A minibinder for the bacterial toxin RelE

Our starting design was a helical minibinder of 63 residues, set against the bacterial addiction module toxin RelE. Every structure and outcome here was computed, and none was measured.

The target sequence was: MHPIYFYRDKDGNRPIAAYIAELTAKKDKDSRIKLNKIRDYIKALSEYGTRVGEPYIKHLNGDIWELRPLRDRILFAAWYQGGFVLLHQFIKKTQKTPAREIERAQKNLADLIERGVTYESE

The starting design was: MKKYNFKEVAKKLGKLYGDPKEAEKIAERLLKKYKGFDREKAEDVFIFLIELQDEMAKRAKKQ

Structure prediction before any mutation:
């Protein structure tokens, strides 16, 4: 099993966790479908790592990978001790992932490293 | 919501399903059930949120 972590910014915000919580707090069928797919894809990543392969994931650039549940895109990177960190979420609007989205994931990864964030429990 | 709060999510689900007090009780029970719950871990957050939603939906169905 590979632990999967949420990016946490310097202010304590976890944007992807917040997005998931918003989906949970809605009653409509589309939100439930999105939520279940994101869970299934994250579970597959946790279970197999990057061996899960397509259609679940795609390698984008350098350290950045993309999880592909339906129209949601979740950019992630490998983390210490066999883990992964989910860095940035957006909704697919084009076939190719825009460079701006990859750059945001790279910035978030650098932010974690610069701040020395650890995900070890006490 | 930019910053999520498990109590706020439980209140919203409780309002959606018509029983905010029960939603809070279920949320407290789930947090006790999952010893070592880590809000940094995606799996823990998903387990909590989906089980809370499922419990509220079950309760609404029985009414």
């Amino acid at each position: 099993m590979h632990p999967i972590y949420f990016y946490r910014d310097k202010d304590g915000n976890r944007p992807i966790a917040a997005y998931i919580a918003e989906l949970t707090a809605k009653k409509d069928k589309d939100s439930r479908i999105k939520l279940n797919k994101i869970r299934d894809y994250i579970k597959a990543l946790s279970e197999y790592g990057t061996r899960v392969g397509e259609p679940y994931i795609k390698h984008l650039n350098g350290d950045i990978w993309e999880l592909r549940p339906l129209r949601d895109r979740i950019l992630f990177a490998a983390w210490y001790q066999g883990g992964f960190v989910l860095l940035h979420q957006f909704i697919k609007k084009t076939q190719k992932t825009p460079a701006r989205e990859i750059e945001r994931a790279q910035k978030n990864l650098a932010d974690l490293i610069e701040r020395g964030v650890t995900y070890e429990s006490e | 919501m930019k910053k999520y709060n498990f109590k706020e999510v439980a209140k919203k689900l409780g309002k959606l399903y018509g029983d905010p007090k029960e939603a809070e009780k279920i949320a407290e029970r789930l947090l006790k059930k999952y010893k070592g719950f880590d809000r940094e871990k995606a799996e823990d957050v998903f387990i909590f949120l989906i089980e809370l939603q499922d419990e509220m939906a079950k309760r609404a169905k029985k009414q």

The binder's third helix lay across the target, with A42, V45, F46, L49 and I50 facing a largely hydrophobic surface that included target I4, F6, I20, L35 and I42. Binder E40, in the preceding loop, formed salt bridges with target R8 and R14, while the backbones of binder E40 and A42 hydrogen-bonded to a target strand. The first helix rested against target A25, K26 and K27. Each new design was built on the best so far, which we will call the working design.

The first design combined E43K and Q53E, and this mutant was expected to bind far less avidly than the start. Binder E43 had only grazed target M1 and S46, whereas Q53 had hydrogen-bonded to the backbone of target T24. The mutant could not be placed reliably on the target, and neither mutation could be blamed individually.

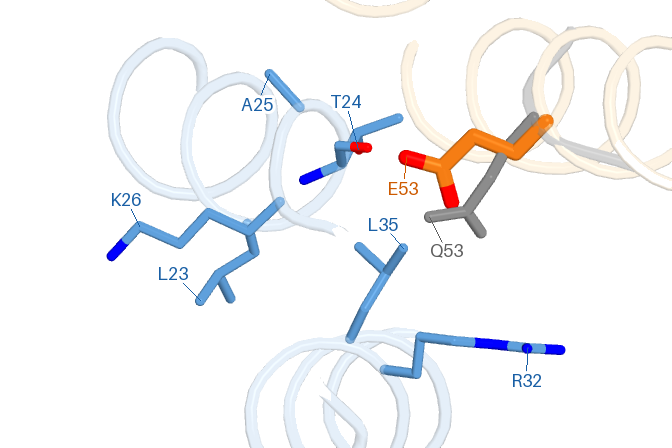
Q53E is overlaid on the earlier pose near target T24, K26 and R32, with the old side chain gray, the new one orange and target residues blue. These views use one predicted model apiece and draw its polar contacts as dashes; the discussion ignores those that don't recur across predictions.

Once E40D was in the sequence, predicted affinity was far higher. Like glutamate, aspartate at this loop position formed salt bridges with target R8 and R14, touched Y119 and made a backbone hydrogen bond with F6. Elsewhere, binder L13 eased away from target T24. These contacts did not explain the gain, though a shorter side chain may give up less freedom in holding the same arginines. E40D entered the working design.

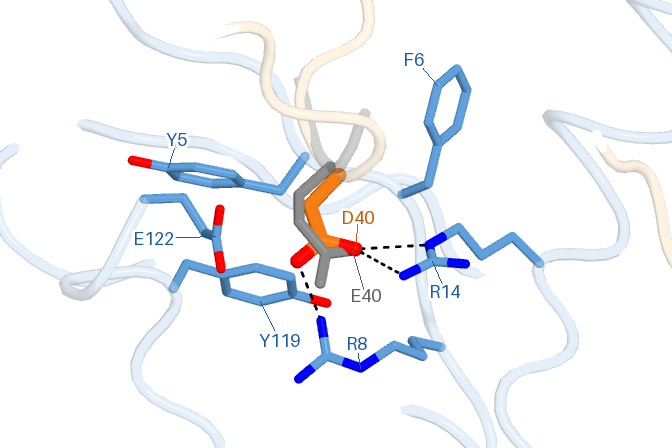
E40D is shown with target F6, R8, R14 and Y119.

In our screen, Y4K was predicted to leave binding about the same. The tyrosine, in the binder's opening loop, had rested on target A17, A18 and A21. Lysine found no lasting partner, while binder L13 regained target T24. The aromatic contact therefore seemed dispensable, but the working design kept Y4.

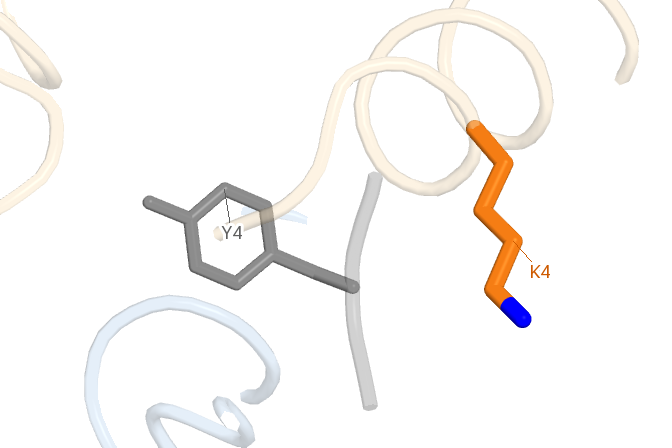
Y4K is shown with the old binder overlaid on the new pose and no target residue near enough to draw.

K3Y, in the same loop, yielded a binder modelled as roughly equivalent to the working design. Lysine had brushed target D11 and N13, and tyrosine hydrogen-bonded to N13 through its backbone. Such a bond does not require an aromatic ring, and the mutation was not kept.

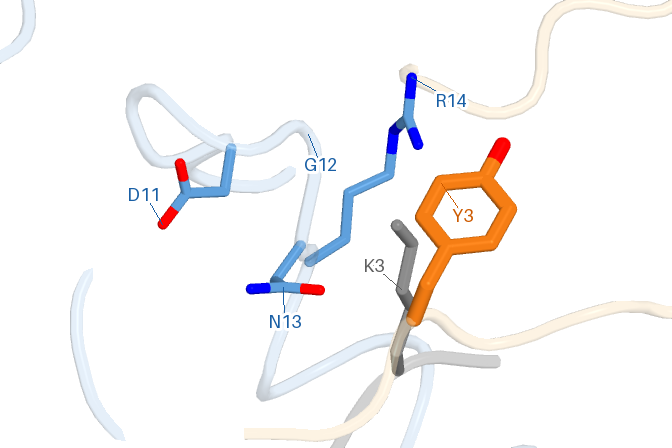
K3Y is shown beside target D11, N13 and R14.

D40S was predicted to make a much worse binder. Aspartate had paired with target R8 and R14, but with serine no dependable binding arrangement emerged. Serine can form hydrogen bonds yet carries no charge, which suggested that these arginines needed an acidic partner. D40 stayed.

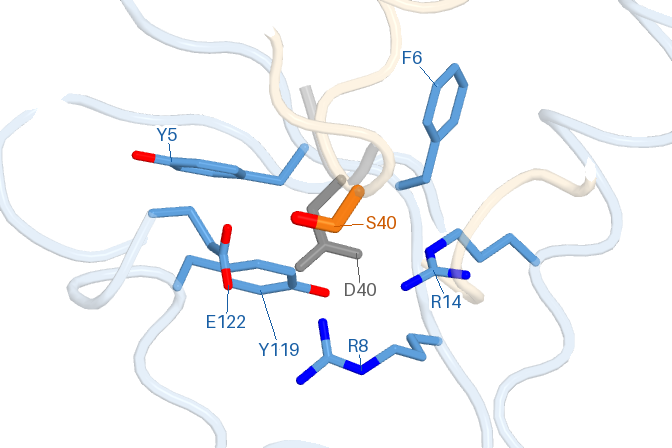
D40S is overlaid on the earlier pose near target F6, R8, R14 and Y119.

With A42I and L49A together, computed affinity dropped sharply. Both sites lay in the third helix, A42 against target I4 and F6, and L49 against target I20, A21 and T24. The mutant's placement was uncertain. Isoleucine may have crowded a tight site, alanine may have left a hydrophobic gap, or both. The pair was discarded.

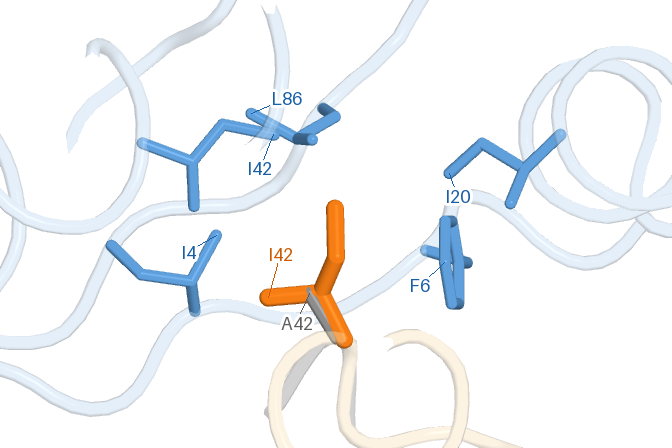
A42I is shown among target I4, F6, I20, I42 and L86.

The A42G mutant was expected to bind far less avidly than the working design. Alanine had touched target I4 and F6 and made a backbone hydrogen bond with I4, whereas glycine gave no trustworthy complex. Removing the methyl group probably cost close packing, and glycine's flexibility may have loosened the start of the helix. A42 remained.

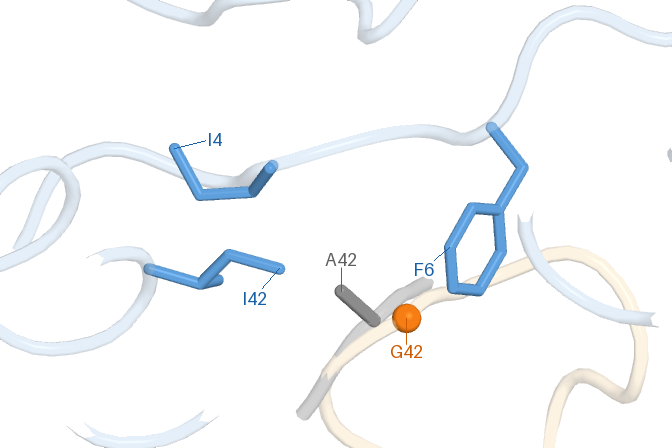
A42G is overlaid on the earlier pose beside target I4, F6 and I42.

Once K41I and F46E were introduced, predicted affinity was far lower. Binder K41 had leaned from its loop onto target Y5, and F46 had sat among target I20, L35, I38, R39 and I42. No convincing pose remained. Burying a carboxylate in that mostly nonpolar patch was a plausible cause, although K41I could have contributed. Neither was kept.

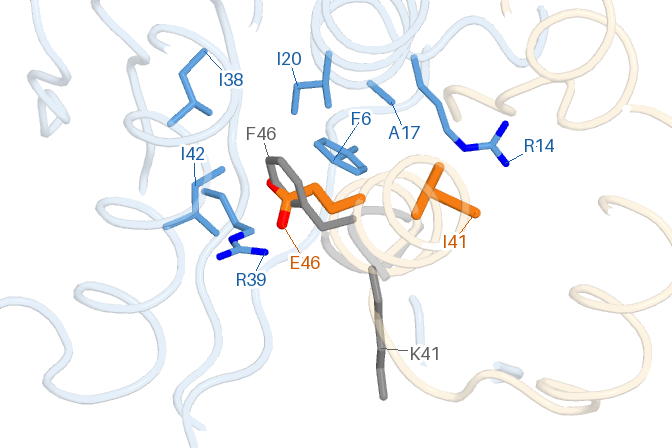
F46E and K41I are overlaid on the earlier pose with target F6, I20, I38, R39 and I42.

F46I was predicted to strengthen binding. Isoleucine retained the contacts with target I20, L35, I38 and R39 and gave up I42, which binder A42 now touched. New hydrogen bonds joined binder E43 to target S46 and binder Q53 to the backbone of target K26. A smaller hydrophobic side chain may have let the whole helix settle more comfortably. The working design now carried E40D and F46I.

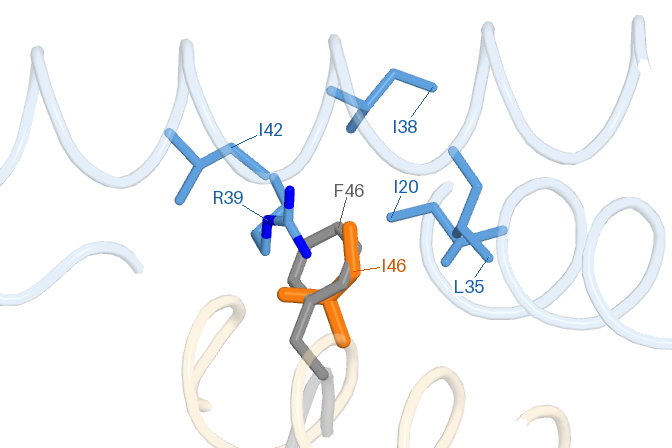
F46I is shown among target I20, L35, I38, R39 and I42.

R29E, applied to the second helix, yielded much the same predicted binding. Neither side chain had steady contact with the target, which probably explained why the charge reversal was tolerated. A salt bridge appeared between binder K12 and target E22 without evident benefit, and the mutation was left out.

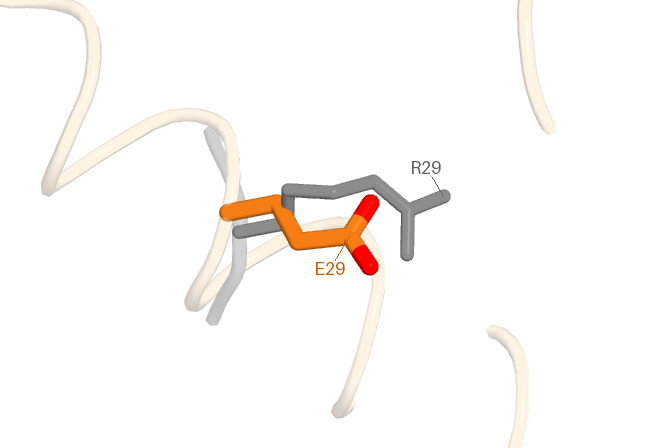
R29E is shown with no target residue near enough to draw.

The design with L16H and I46K was computed to be a much worse binder. L16, in the first helix, had touched target A25 and K26, and I46 had occupied the patch around target I20 and L35. The new contacts could not be established. Lysine would bring positive charge into nonpolar surroundings near target R39, a likely penalty, though its effect was inseparable from that of L16H. Both were set aside.

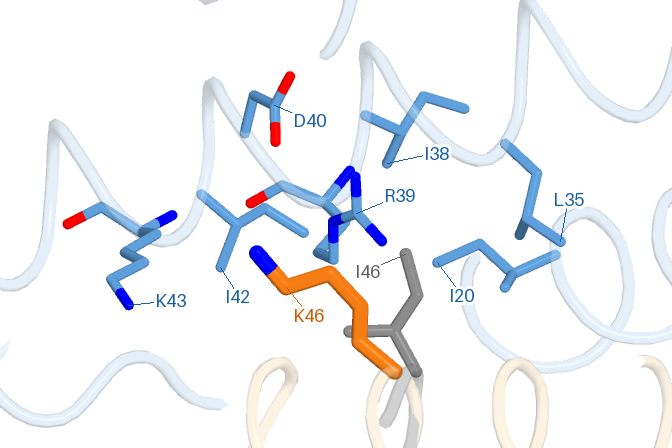
I46K is overlaid on the earlier pose among target I20, L35, I38, R39 and I42.

For the binder's R39K, predicted affinity stayed essentially flat. Arginine in this loop had lain against target R14, bringing like charges together. Lysine preserved both the contact and the presumed repulsion, so the working design kept its arginine.

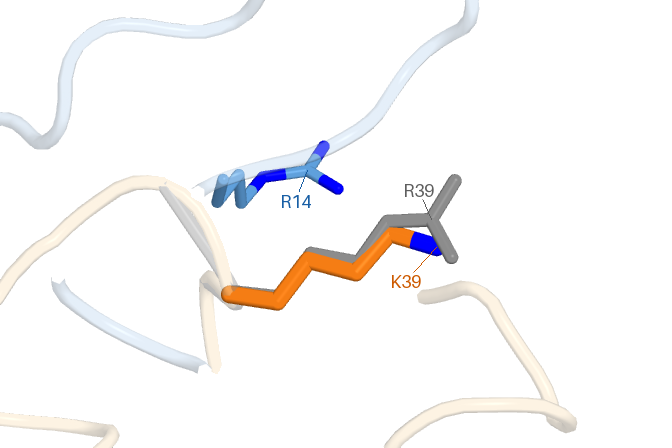
R39K is shown beside target R14.

The D40P mutant was expected to bind far less avidly than the working design. Proline lost the salt bridges to target R8 and R14, the contact with Y119 and the backbone bond with F6. Its neighbours shifted too, with binder R39 leaving target R14 and binder K41 moving from target Y5 to P3. Proline has neither a charge nor a backbone amide hydrogen, and its ring restricts the chain, any of which could have upset this loop. D40 was retained.

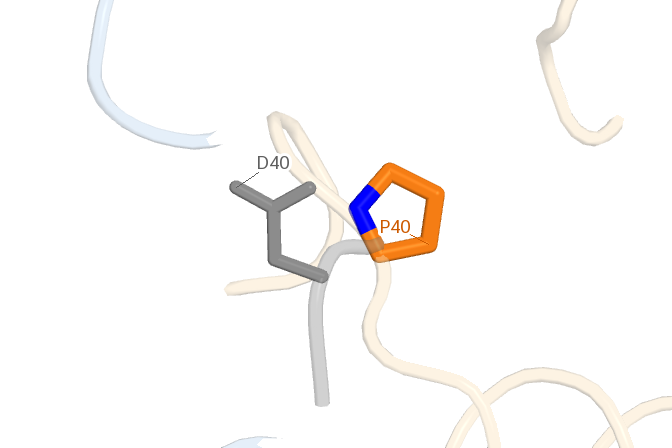
D40P is shown with the old binder overlaid on the new pose and no target residue within drawing range.

With I46V in the sequence, predicted affinity was about unchanged. Valine kept the contact with target R39 but no longer reached I20, L35 or I38. The contacts did not explain why this cost so little, though a compact, branched, nonpolar residue may have been sufficient. Isoleucine stayed.

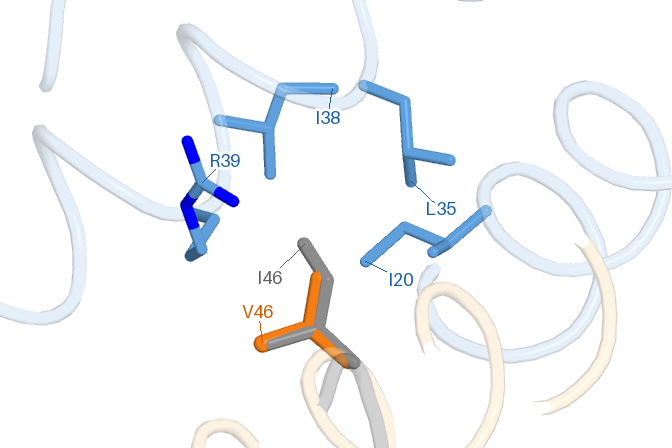
I46V is shown with target I20, L35, I38 and R39.

Our screen predicted that N5Y would leave binding much as it was. The asparagine, in the opening loop, had no steady partner, and tyrosine merely skimmed target R14, A17 and A21, probably burying too little surface to matter. Binder K12 gained a salt bridge with target E22, while binder L16 lost target A25. The mutation was not carried forward.

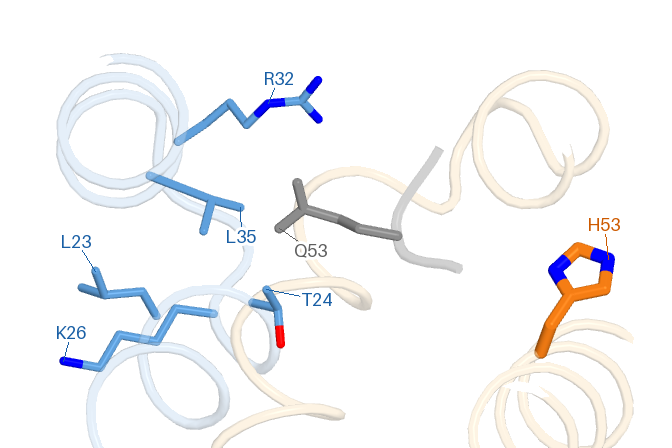
Q53H is overlaid on the earlier pose near target T24, K26 and R32.



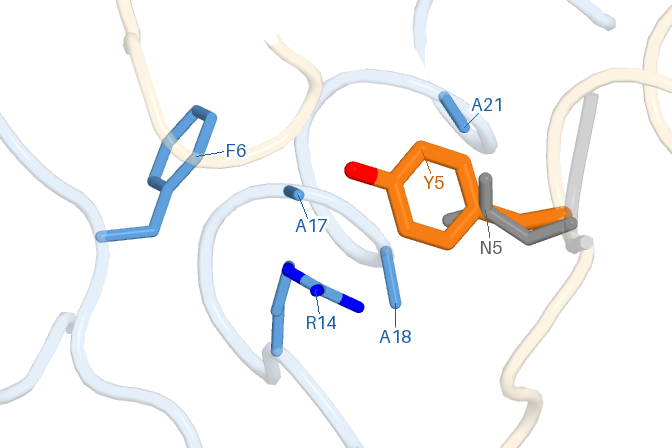
N5Y is shown near target R14, A17, A18 and A21.

Just before N5Y, K41F and Q53H had been applied together to the same working design, yielding a far looser predicted binder. Binder K41 had touched target Y5, and Q53 had hydrogen-bonded to target R32 and the backbones of T24 and K26. The mutant had no reliable placement. Histidine may have been unable to reproduce glutamine's bonds, or phenylalanine may have disturbed the loop. Neither was kept.

L13R was modelled as a worse binder. Leucine, in the first helix, had lightly touched target T24 and A25. Arginine hydrogen-bonded to T24 and rested against A25, but binder K12, L16 and I46 lost their contacts with target A25, K26 and L35, respectively. Accommodating the longer side chain may have displaced the binder enough to outweigh the new bond. L13 stayed.

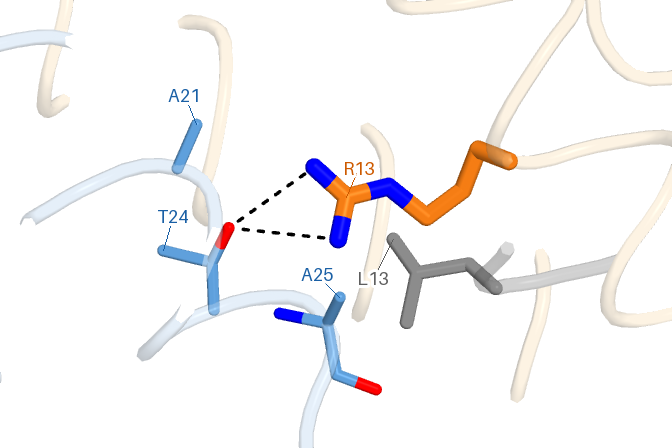
L13R is shown beside target A21, T24 and A25.

With I47Y and Q53K together in the third helix, predicted affinity went up. Isoleucine had made no lasting contact, whereas tyrosine lay against target R39, a pairing well suited to an aromatic ring. Lysine kept the hydrogen bonds to the backbones of target T24 and K26, added packing against T24 and lost the bond to R32. Binder M1 also gained target E22, while binder L16 lost target A25. Either mutation or both could have supplied the gain, and both were kept.

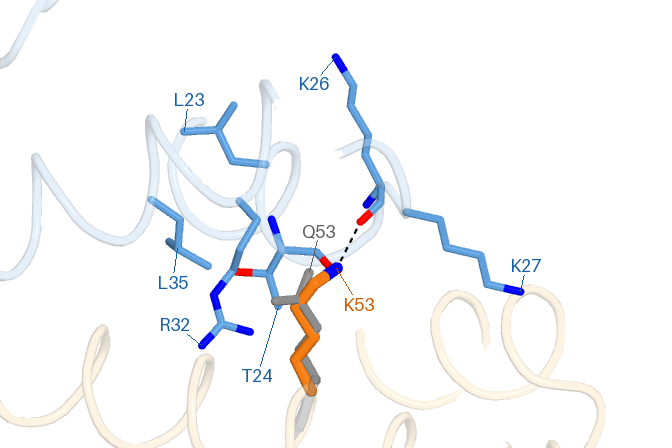
Q53K is shown with target T24, K26, K27 and R32.

The best design overall carried E40D, F46I, I47Y and Q53K. Its interface was modelled with confidence, and it was predicted to bind far better than the start.

Its sequence was: MKKYNFKEVAKKLGKLYGDPKEAEKIAERLLKKYKGFDRDKAEDVIYFLIELKDEMAKRAKKQ

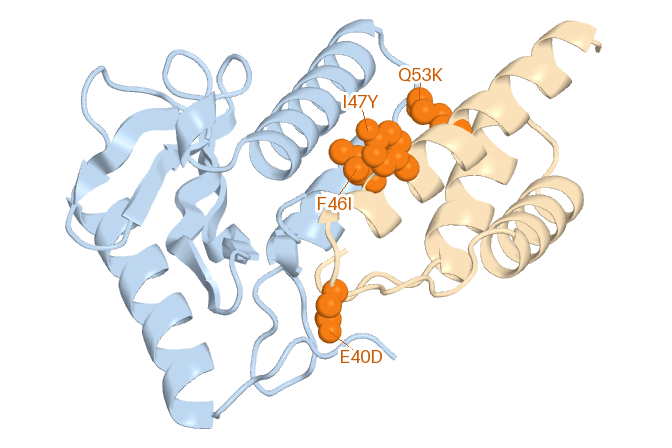
The whole final complex is shown with the target pale blue, the binder pale orange and the side chains that differ from the start as orange spheres.

So what did RelE want from a binder? The predictions favored an interface carried by the third helix and the loop leading into it. Binder position 40 called for an acid facing target R8 and R14, with aspartate well ahead of glutamate. Position 42 suited alanine, close against the target strand. Position 46 suited a compact hydrophobic residue, with isoleucine ahead of phenylalanine and valine about level with isoleucine. Leucine at 49, tyrosine at 47 and lysine at 53 belonged to the favored arrangement too, although these sites were changed only in pairs.

The predictions argued against serine or proline at binder position 40, glycine at 42 and arginine at 13. Paired mutations also cast suspicion on charge at 46, bulk at 42, and glutamate or histidine at 53. Changes in the opening loop and at position 29 mattered little. An extra contact at the edge was not enough to improve predicted binding, which appeared to depend most on the acidic anchor and the hydrophobic fit beside it.